# Fitting a minibinder to a helix of extracellular superoxide dismutase

The starting design was an 81-residue, four-helix minibinder that lay along a helical stretch near the N-terminus of rat extracellular superoxide dismutase [Cu-Zn]. All structures here are computed models, and all binding outcomes are predictions rather than measurements.

Target sequence: SVTWTMSDTGESGVDLADRLDLVEKIGDTHSKDLEIWMELGKQREADAREMHAVCRVQPSAMLPPDQPQITGLVLFRQLGPSSRLEASFNLEGFPAEQNTSNHAIHVHEFGDLSQGCESTGPHYNPLGVPHPQHPGDFGNFVVRDGRLWKHRMGLATSLAGPHSILGRAVVVHAGEDDLGKGGNQASVQNGNAGRRLACCVVGTSNSEAWESQTKERKKRRRESECKTT

Starting binder: DRLIRGIEAFLRELERVEALPPAEREAREGQFPDFAERNGLPARRMRRILRKNRRRARRQGVSESRALLVYFRIVLRELRQ

Structure prediction before any mutation:
């Protein structure tokens, strides 16, 4: 049904809707200019100072020696302070009894390794949101024959600004992240991912390690494709 | 002018959001309809404008807040003429 009066809607409400139609028309008229300015802003962001970081993964100092001894590098690149983060995971030493397995990797609040990976605290949650929405909730990684080699793009974490992960810890877990679907409080806090097997503190770096791993990744891809002929 | 003040308030929020880290920016972008309404911009019409600009942002490979910044800066310029 239609029910309104001039006093209920007010003349300013009707006037504002008409003026928002004008706003939309202005935007439509300037569509080409909008695209040009957006592209220029994108190029300026891409030209911003590129940042790199490294995290040298080592087994937790508190880990019993009969547990997996995971080592390797997690490398980060950010093209500009507002750009989404890239990460390269190159780890080995996972259990190889099964051909494949899944392991969770998260950013934890403290780069404090004084008690192995246990002193790194909870998931880094600068936005006050539940798991798995923490910026550093990288989720599950497929491990094949004890090795993990993965490139992730579009990560929501950052090396810049007040919520930077520099100085925080990357932690590799024994189990799979249930992505908040486990039906208990721990699921929405940490994903029930199990024991902290290995970790590292995220530090600044130059571009050399990233470039080296990128070159090796491209070489292996080409060799794999040639092998199947 | 109520429209212009509302747009100016939204532009200030957009500038602040654009400066945030990516994850925080995305969380705040989800709140743009409520922010616009709190600043006197009718929600139905604003949602349409926001939707158009989200599509534009996706096509252009920029953030929603960046697309809206450019959009409302141009709109404000034209309204003041």
């Amino acid at each position: 049904s239609v029910t309104w009066t001039m006093s209920d809607t007010g003349e300013s409400g009707v006037d504002l809707a008409d003026r928002l139609d004008l706003v939309e028309k202005i935007g439509d008229t300037h569509s080409k200019d909008l695209e040009i300015w957006m592209e220029l802003g994108k190029q300026r962001e891409a030209d911003a100072r590129e940042m790199h970081a490294v995290c040298r993964v080592q087994p937790s100092a508190m880990l019993p020696p009969d547990q997996p001894q995971i080592t390797g590098l997690v490398l980060f690149r950010q093209l500009g302070p507002s750009s989404r983060l890239e990460a390269s995971f190159n780890l080995e030493g996972f259990p190889a009894e099964q051909n494949t397995s899944n392991h969770a990797i998260h950013v934890h609040e403290f780069g404090d390794l004084s008690q192995g990976c246990e002193s790194t605290g909870p998931h880094y949650n600068p936005l006050g949101v539940p798991h798995p929405q923490h910026p550093g909730d990288f989720g599950n990684f497929v491990v094949r024959d004890g090795r993990l080699w993965k490139h992730r793009m579009g990560l929501a974490t950052s090396l810049a600004g007040p919520h930077s992960i520099l100085g925080r810890a990357v932690v590799v877990h024994a189990g799979e992240d249930d992505l908040g679907k486990g039906g208990n409080q721990a699921s929405v806090q940490n994903g029930n991912a199990g024991r902290r097997l290995a970790c590292c503190v995220v530090g600044t770096s130059n571009s050399e390690a990233w470039e080296s791993q990128t070159k090796e990744r491209k070489k292996r891809r080409r060799e794999s494709e040639c092998k199947t002929t | 002018d109520r429209l212009i003040r509302g747009i100016e308030a939204f532009l200030r929020e957009l500038e602040r959001v654009e400066a945030l880290p990516p994850a925080e920016r995305e969380a705040r972008e989800g709140q743009f309809p409520d922010f616009a309404e709190r600043n006197g911009l009718p929600a139905r019409r604003m949602r349409r404008i926001l939707r158009k600009n989200r599509r534009r942002a996706r096509r252009q490979g920029v953030s929603e807040s960046r697309a809206l910044l450019v959009y409302f800066r141009i709109v404000l310029r034209e309204l003041r003429q």

The binder's third and fourth helices covered a largely hydrophobic stripe running from target Leu16 to Met38, while its basic side chains met target Asp21, Glu24 and Asp28. Its second helix reached a separate patch around target Ser82. Each mutant was built on the best design so far, called the reference, and compared with it.

## Helix 4 on the hydrophobic stripe

The first mutant put proline in place of Val70 and tryptophan in place of Ile74, which together had covered target His30, Asp33, Leu34, Trp37 and Met38. Versus the reference, it was predicted to be by far the weaker binder. No reliable binding arrangement emerged. Proline can break a helix and tryptophan can crowd an interface, so either could have been responsible.

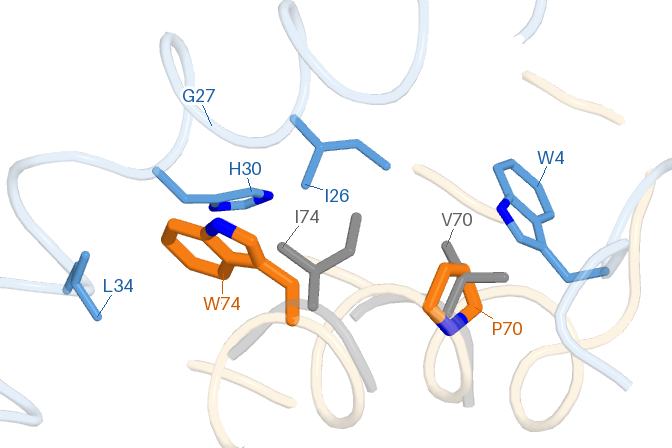
Pro70 and Trp74 near target His30 and Leu34, with the old binder overlaid on the new pose; old side chains are gray, new ones orange and target residues blue. Only one of the repeated predictions is pictured each time, with dashes for its possible hydrogen bonds; the text goes by what most predictions agree on, which may be fewer bonds.

Next came phenylalanine in place of Tyr71, which rested against target Gly27 and Leu34. This mutant was expected to surpass the reference in binding, and it became the new reference. The ring kept both contacts and added target Val23. This nonpolar spot probably suited a ring with no hydroxyl to bury.

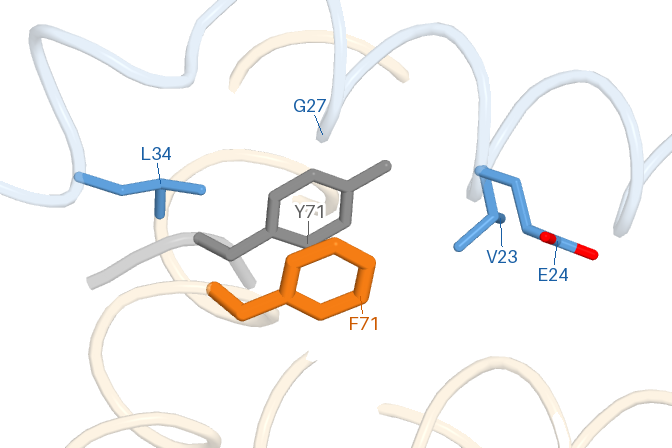
Phenylalanine in place of Tyr71, with target Val23, Gly27 and Leu34.

## The Ser82 patch

Tryptophan went in place of Arg25, which hydrogen-bonded to the backbone of target Ser82 and lay near target Arg84. Predicted recognition of the target was far poorer than in the reference. The binder could not be placed with confidence, perhaps because a rigid ring fitted this polar patch badly.

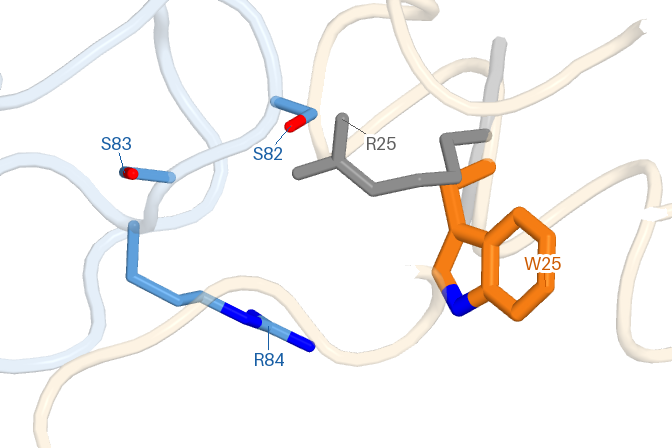
Tryptophan in place of Arg25, with target Ser82, Ser83 and Arg84.

Another mutant had tyrosine in place of Glu18, which sat near the like-charged target Glu45 and made a backbone hydrogen bond to target Ser82. After this mutation, the binder was predicted to bind much more loosely. It had no dependable pose to explain why, but removing the negative charge evidently did not guarantee a gain.

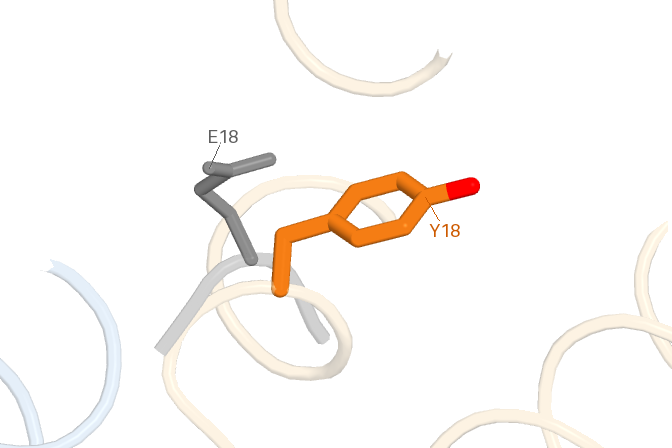
Tyrosine in place of Glu18, with the old binder overlaid on the new pose.

## Around target Met38

Methionine was tried in place of Val62, a loop residue nestled against target Met38 and Lys42. By prediction, this mutant bound far less avidly than the reference. Its position on the target was unresolved; the loop may have needed a compact side chain there.

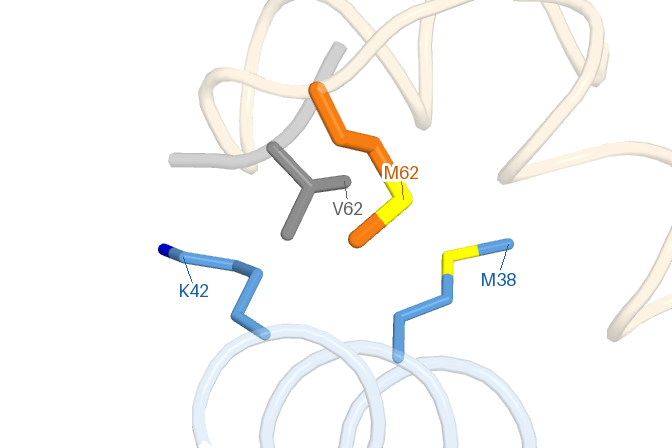
Methionine in place of Val62, with target Met38 and Lys42.

Binder Val70 touched target Leu34, Trp37 and Met38. With phenylalanine in its place, the modelled binder held the target about as well as before. The ring kept Trp37 and Met38 but lost Leu34, suggesting room for bulk without any reward for it.

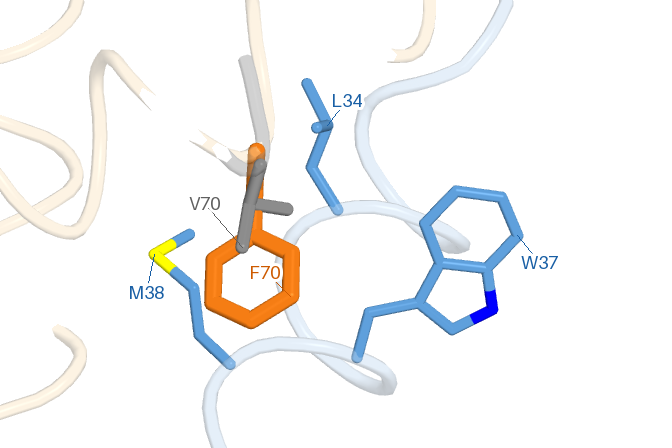
Phenylalanine in place of Val70, with target Leu34, Trp37 and Met38.

Isoleucine then went in place of the same Val70. Versus the reference, this was computed to be the weaker binder. All three target neighbors remained in contact, so the local contacts did not explain the loss. Since phenylalanine had been tolerated, shape seemed a likelier cause than size.

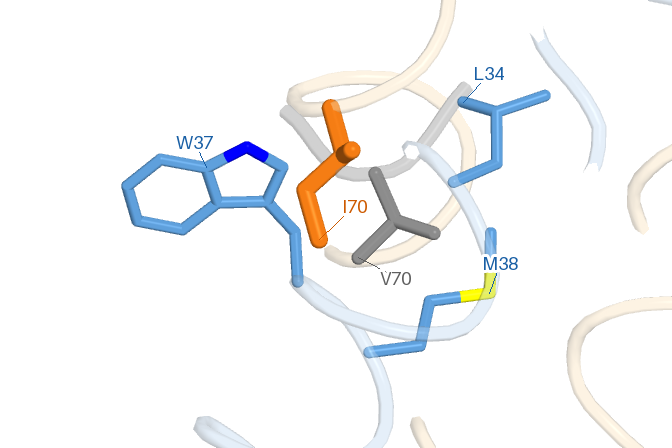
Isoleucine in place of Val70, with target Leu34, Trp37 and Met38.

## The rim of the interface

Binder Arg2 had no lasting target contact in the reference. Given isoleucine in its place, the mutant was expected to fall short of the reference in binding. Isoleucine found no partner either, but the binder shifted and lost its polar links to target Ser82 and Arg84. The effect was presumably indirect.

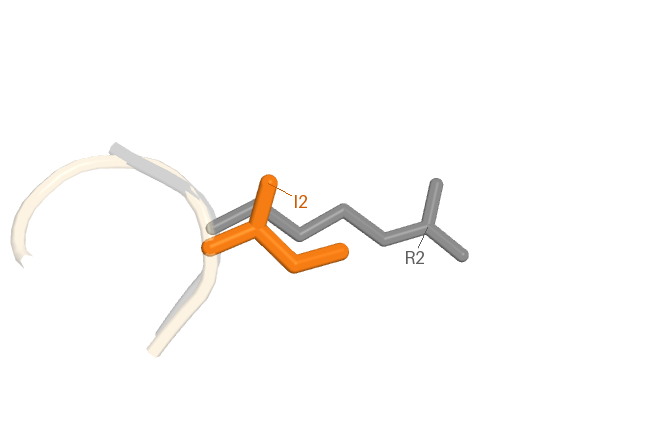
Isoleucine in place of Arg2, with the old binder overlaid on the new pose.

Serine went in place of Ala19, which only grazed target Ser82. Predicted recognition was about equal to that of the reference. The serine brushed target Gly161, and the links to target Ser82 and Arg84 disappeared again, so they seemed dispensable, at least when other contacts formed nearby.

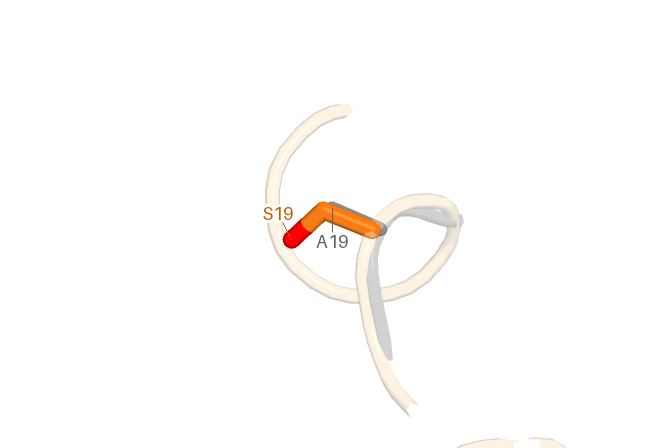
Serine in place of Ala19, with the old binder overlaid on the new pose.

Binder Arg58, on helix 3, had no regular partner on the target. After valine took its place, the binder was predicted to bind much as before. Valine also stayed clear of the target, which probably explained the indifference.

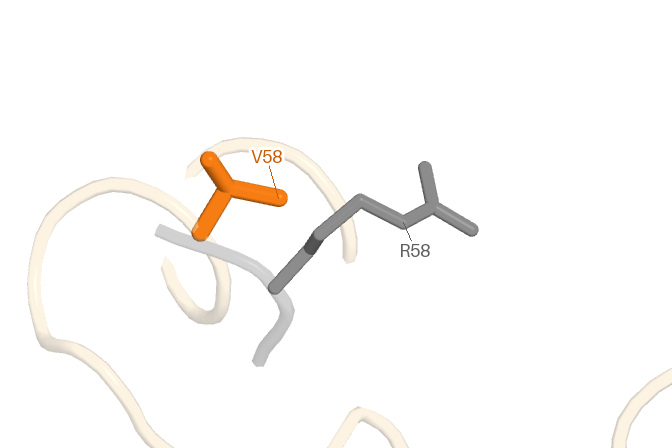
Valine in place of binder Arg58.

## The end of helix 3

Methionine was put in place of Gln60, which lay against target Glu35 and Met38 and hydrogen-bonded through its backbone to target Lys42. In the models, this mutant bound more avidly than the reference, and Met60 was carried forward with Phe71. The same contacts persisted, so the gain may have come from setting a less polar side chain against target Met38.

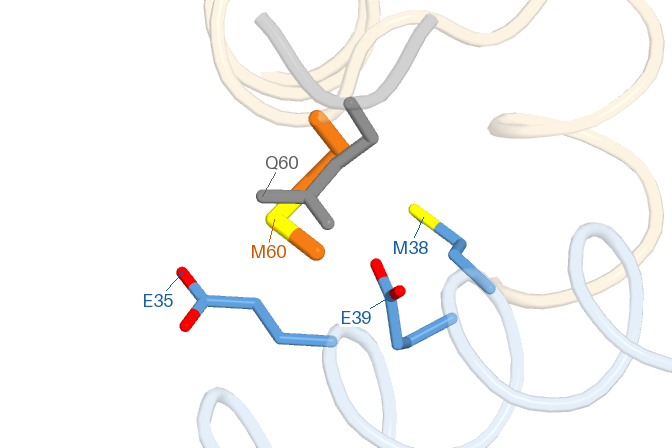
Methionine in place of Gln60, with target Glu35, Met38 and Glu39.

## Polar positions on the flanks

Leucine went in place of Arg25, still hydrogen-bonded to the backbone of target Ser82. With leucine, the binder may well have bound less avidly, though this prediction was uncertain. The new side chain made no persistent contact, and the pose moved. As with tryptophan, a hydrophobic residue seemed ill suited to this patch.

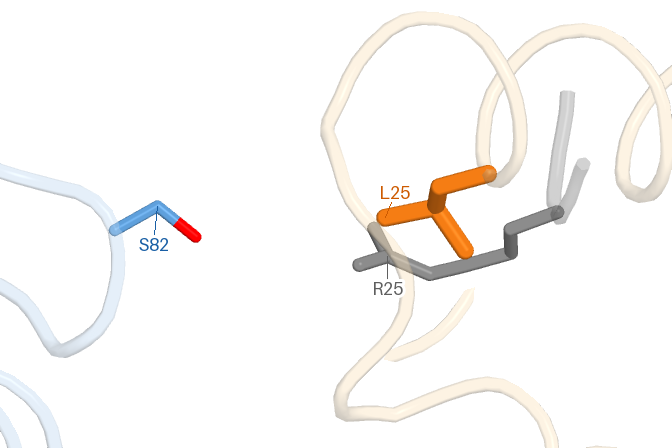
Leucine in place of Arg25, with target Ser82.

A double mutant had alanine in place of Arg77, which skimmed target His30 and Asp33, and aspartate in place of Glu78, which leaned on target Ile26 and His30. Versus the reference, it was predicted to be about as good a binder. Ala77 lost touch with the target, while Asp78 kept Ile26 and hydrogen-bonded to His30 in a shifted pose. Gains and losses may have balanced, and neither mutation was kept.

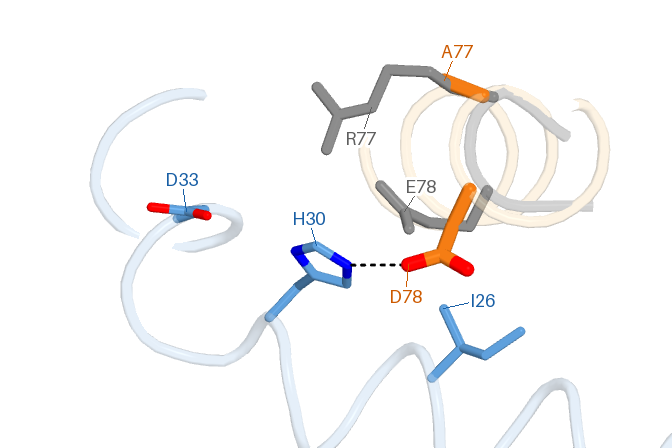
Alanine in place of Arg77 and aspartate in place of Glu78, with target Ile26, His30 and Asp33.

Binder Glu18 by now made only glancing contact with target Ser82. Given histidine in its place, the mutant was expected to outdo the reference in binding, and His18 was kept. It lightly touched target Asp47, which also gained a salt bridge from binder Arg66. Histidine may have eased repulsion near the target's acidic residues while fitting where the larger tyrosine could not.

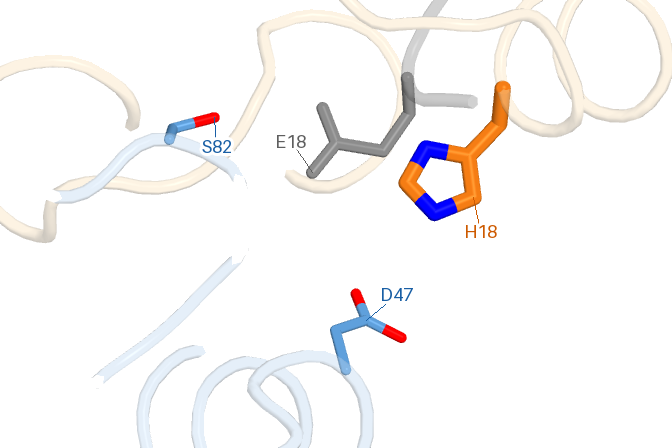
Histidine in place of Glu18, with target Asp47 and Ser82.

## The two ends of the stripe

Tryptophan went in place of Ile7, which just reached target Val23. Computed recognition was far poorer than in the reference. The ring met target Trp4, Leu16 and Leu20, but binder Asp1 lost its salt bridge to target Arg19, and binder Leu3 left target Arg19 and Leu20. The bulky ring apparently made its contacts at the expense of existing ones.

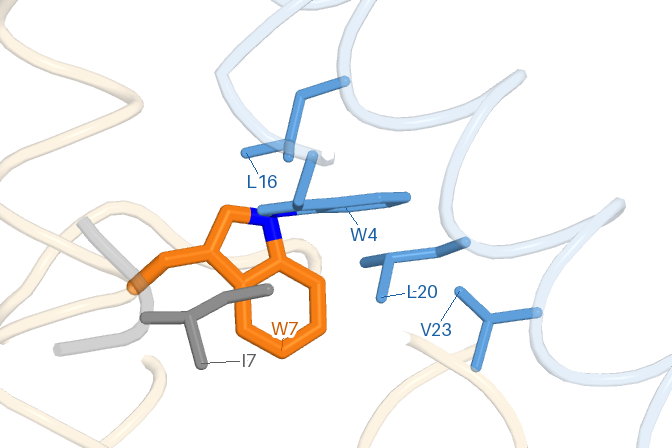
Tryptophan in place of Ile7, with target Trp4, Leu16, Leu20 and Val23.

The next mutant combined leucine in place of Arg45 with methionine in place of Arg66. Arg45 had touched target Leu20, hydrogen-bonded to the Ala17 backbone and paired with Asp21; Arg66 had engaged target Gln43 and Asp47. After both mutations, the binder was predicted to bind slightly tighter, and it became the reference. In a shifted pose, Leu45 sat against target Leu16, Ala17 and Leu20, and Met66 against target Gly41, Lys42 and Glu45. Nonpolar packing may have narrowly outweighed the lost polar bonds, though neither mutation could be credited alone.

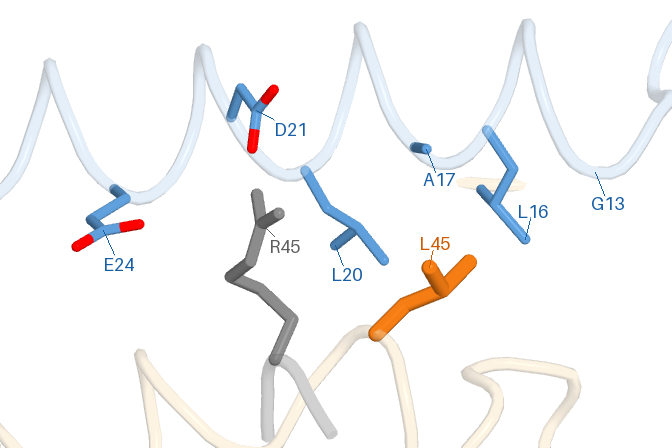
Leucine in place of Arg45, with target Leu16, Ala17, Leu20 and Asp21.

## Beside target Glu45 and His30

Glutamate went in place of His18, now hydrogen-bonded to target Glu45, together with valine in place of Ile74, which touched target His30, Asp33 and Leu34. This mutant was predicted to bind less avidly than the reference. Glu18 brought a like charge close to target Glu45, and Val74 traded target Asp33 for Trp37. Either could have mattered.

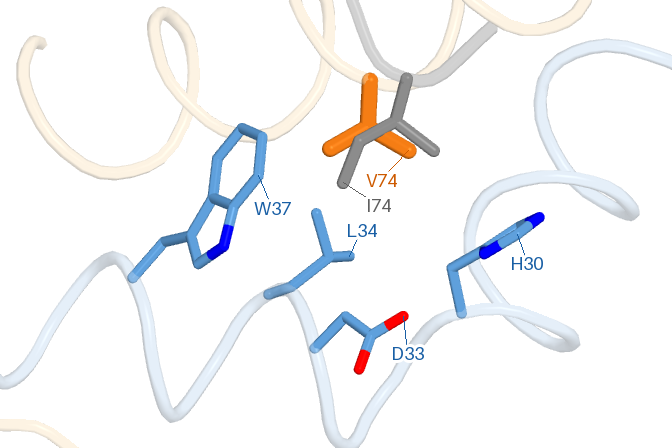
Valine in place of Ile74 in the double mutant, with target His30, Asp33, Leu34 and Trp37.

Valine was then tried alone in place of Ile74. With just this mutation, the modelled binder held the target much as before. Val74 kept target His30 and Leu34 while losing Asp33. That pointed to Glu18 as the double mutant's liability, probably through repulsion and the lost hydrogen bond.

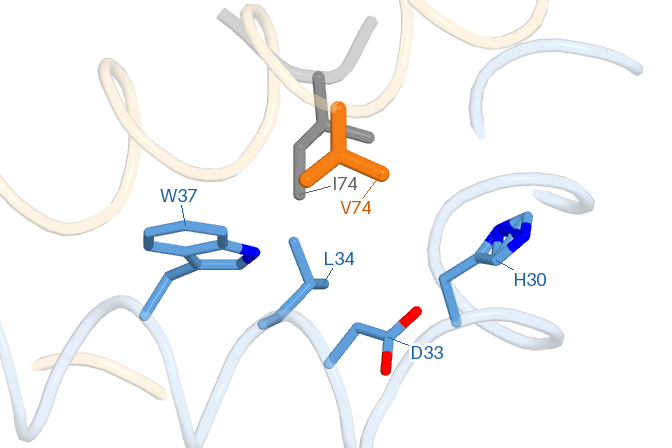
Valine alone in place of Ile74, with target His30, Asp33, Leu34 and Trp37.

## The binder's N-terminus

Asparagine went in place of Asp1, which paired with target Arg19, and alanine in place of Arg2, which now touched target Glu11. Versus the reference, this was computed to be an equally good binder, and the reference stood. Asn1 scarcely reached Arg19 and Ala2 had no stable partner, suggesting that these terminal charges contributed little.

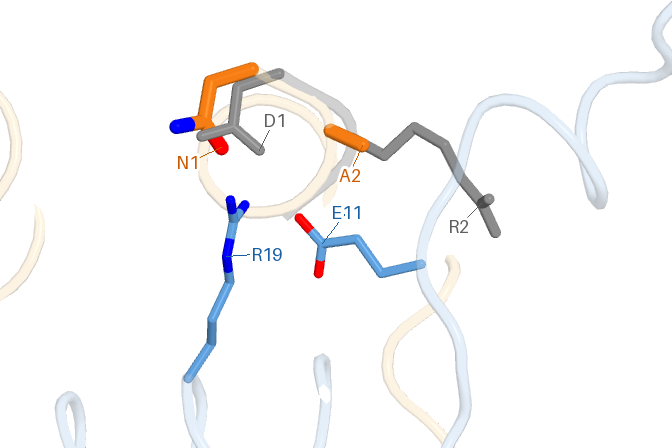
Asparagine in place of Asp1 and alanine in place of Arg2, with target Glu11 and Arg19.

## The whole interface

The best design carried Phe71, Met60, His18, Leu45 and Met66. It was predicted to bind far better than the starting design, with moderate confidence in its modelled interface.

Final binder: DRLIRGIEAFLRELERVHALPPAEREAREGQFPDFAERNGLPARLMRRILRKNRRRARRMGVSESMALLVFFRIVLRELRQ

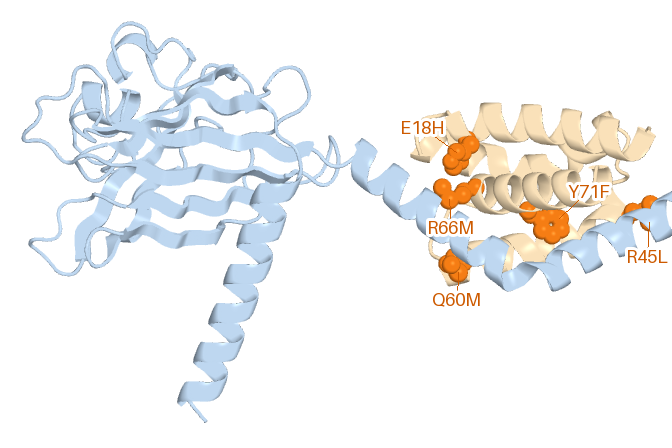
The final complex, with the target pale blue, the binder pale orange and the side chains that differ from the start as orange spheres.

The predictions favored a binder that covered the target's helical stripe with well-fitted nonpolar side chains. Binder Leu3, Met46 and Ile49 gathered around target Leu20, while Phe71, Ile74 and Val75 spanned target Val23 to Leu34, and Val62 and Val70 met target Met38. On the binder, phenylalanine was preferred to tyrosine at 71 and methionine to glutamine at 60, with a slight edge for Leu45 and Met66 as a pair. Position 70 accepted valine or phenylalanine, and 74 isoleucine or valine.

Beside the stripe, the favored design answered the target's acids with Arg48 and Lys52 near target Glu24 and Asp28, and with His18 near target Glu45. The predictions argued against glutamate or tyrosine at binder position 18, tryptophan at 7 or 25, probably leucine at 25, methionine at 62, isoleucine at 2 or 70, and Pro70 combined with Trp74.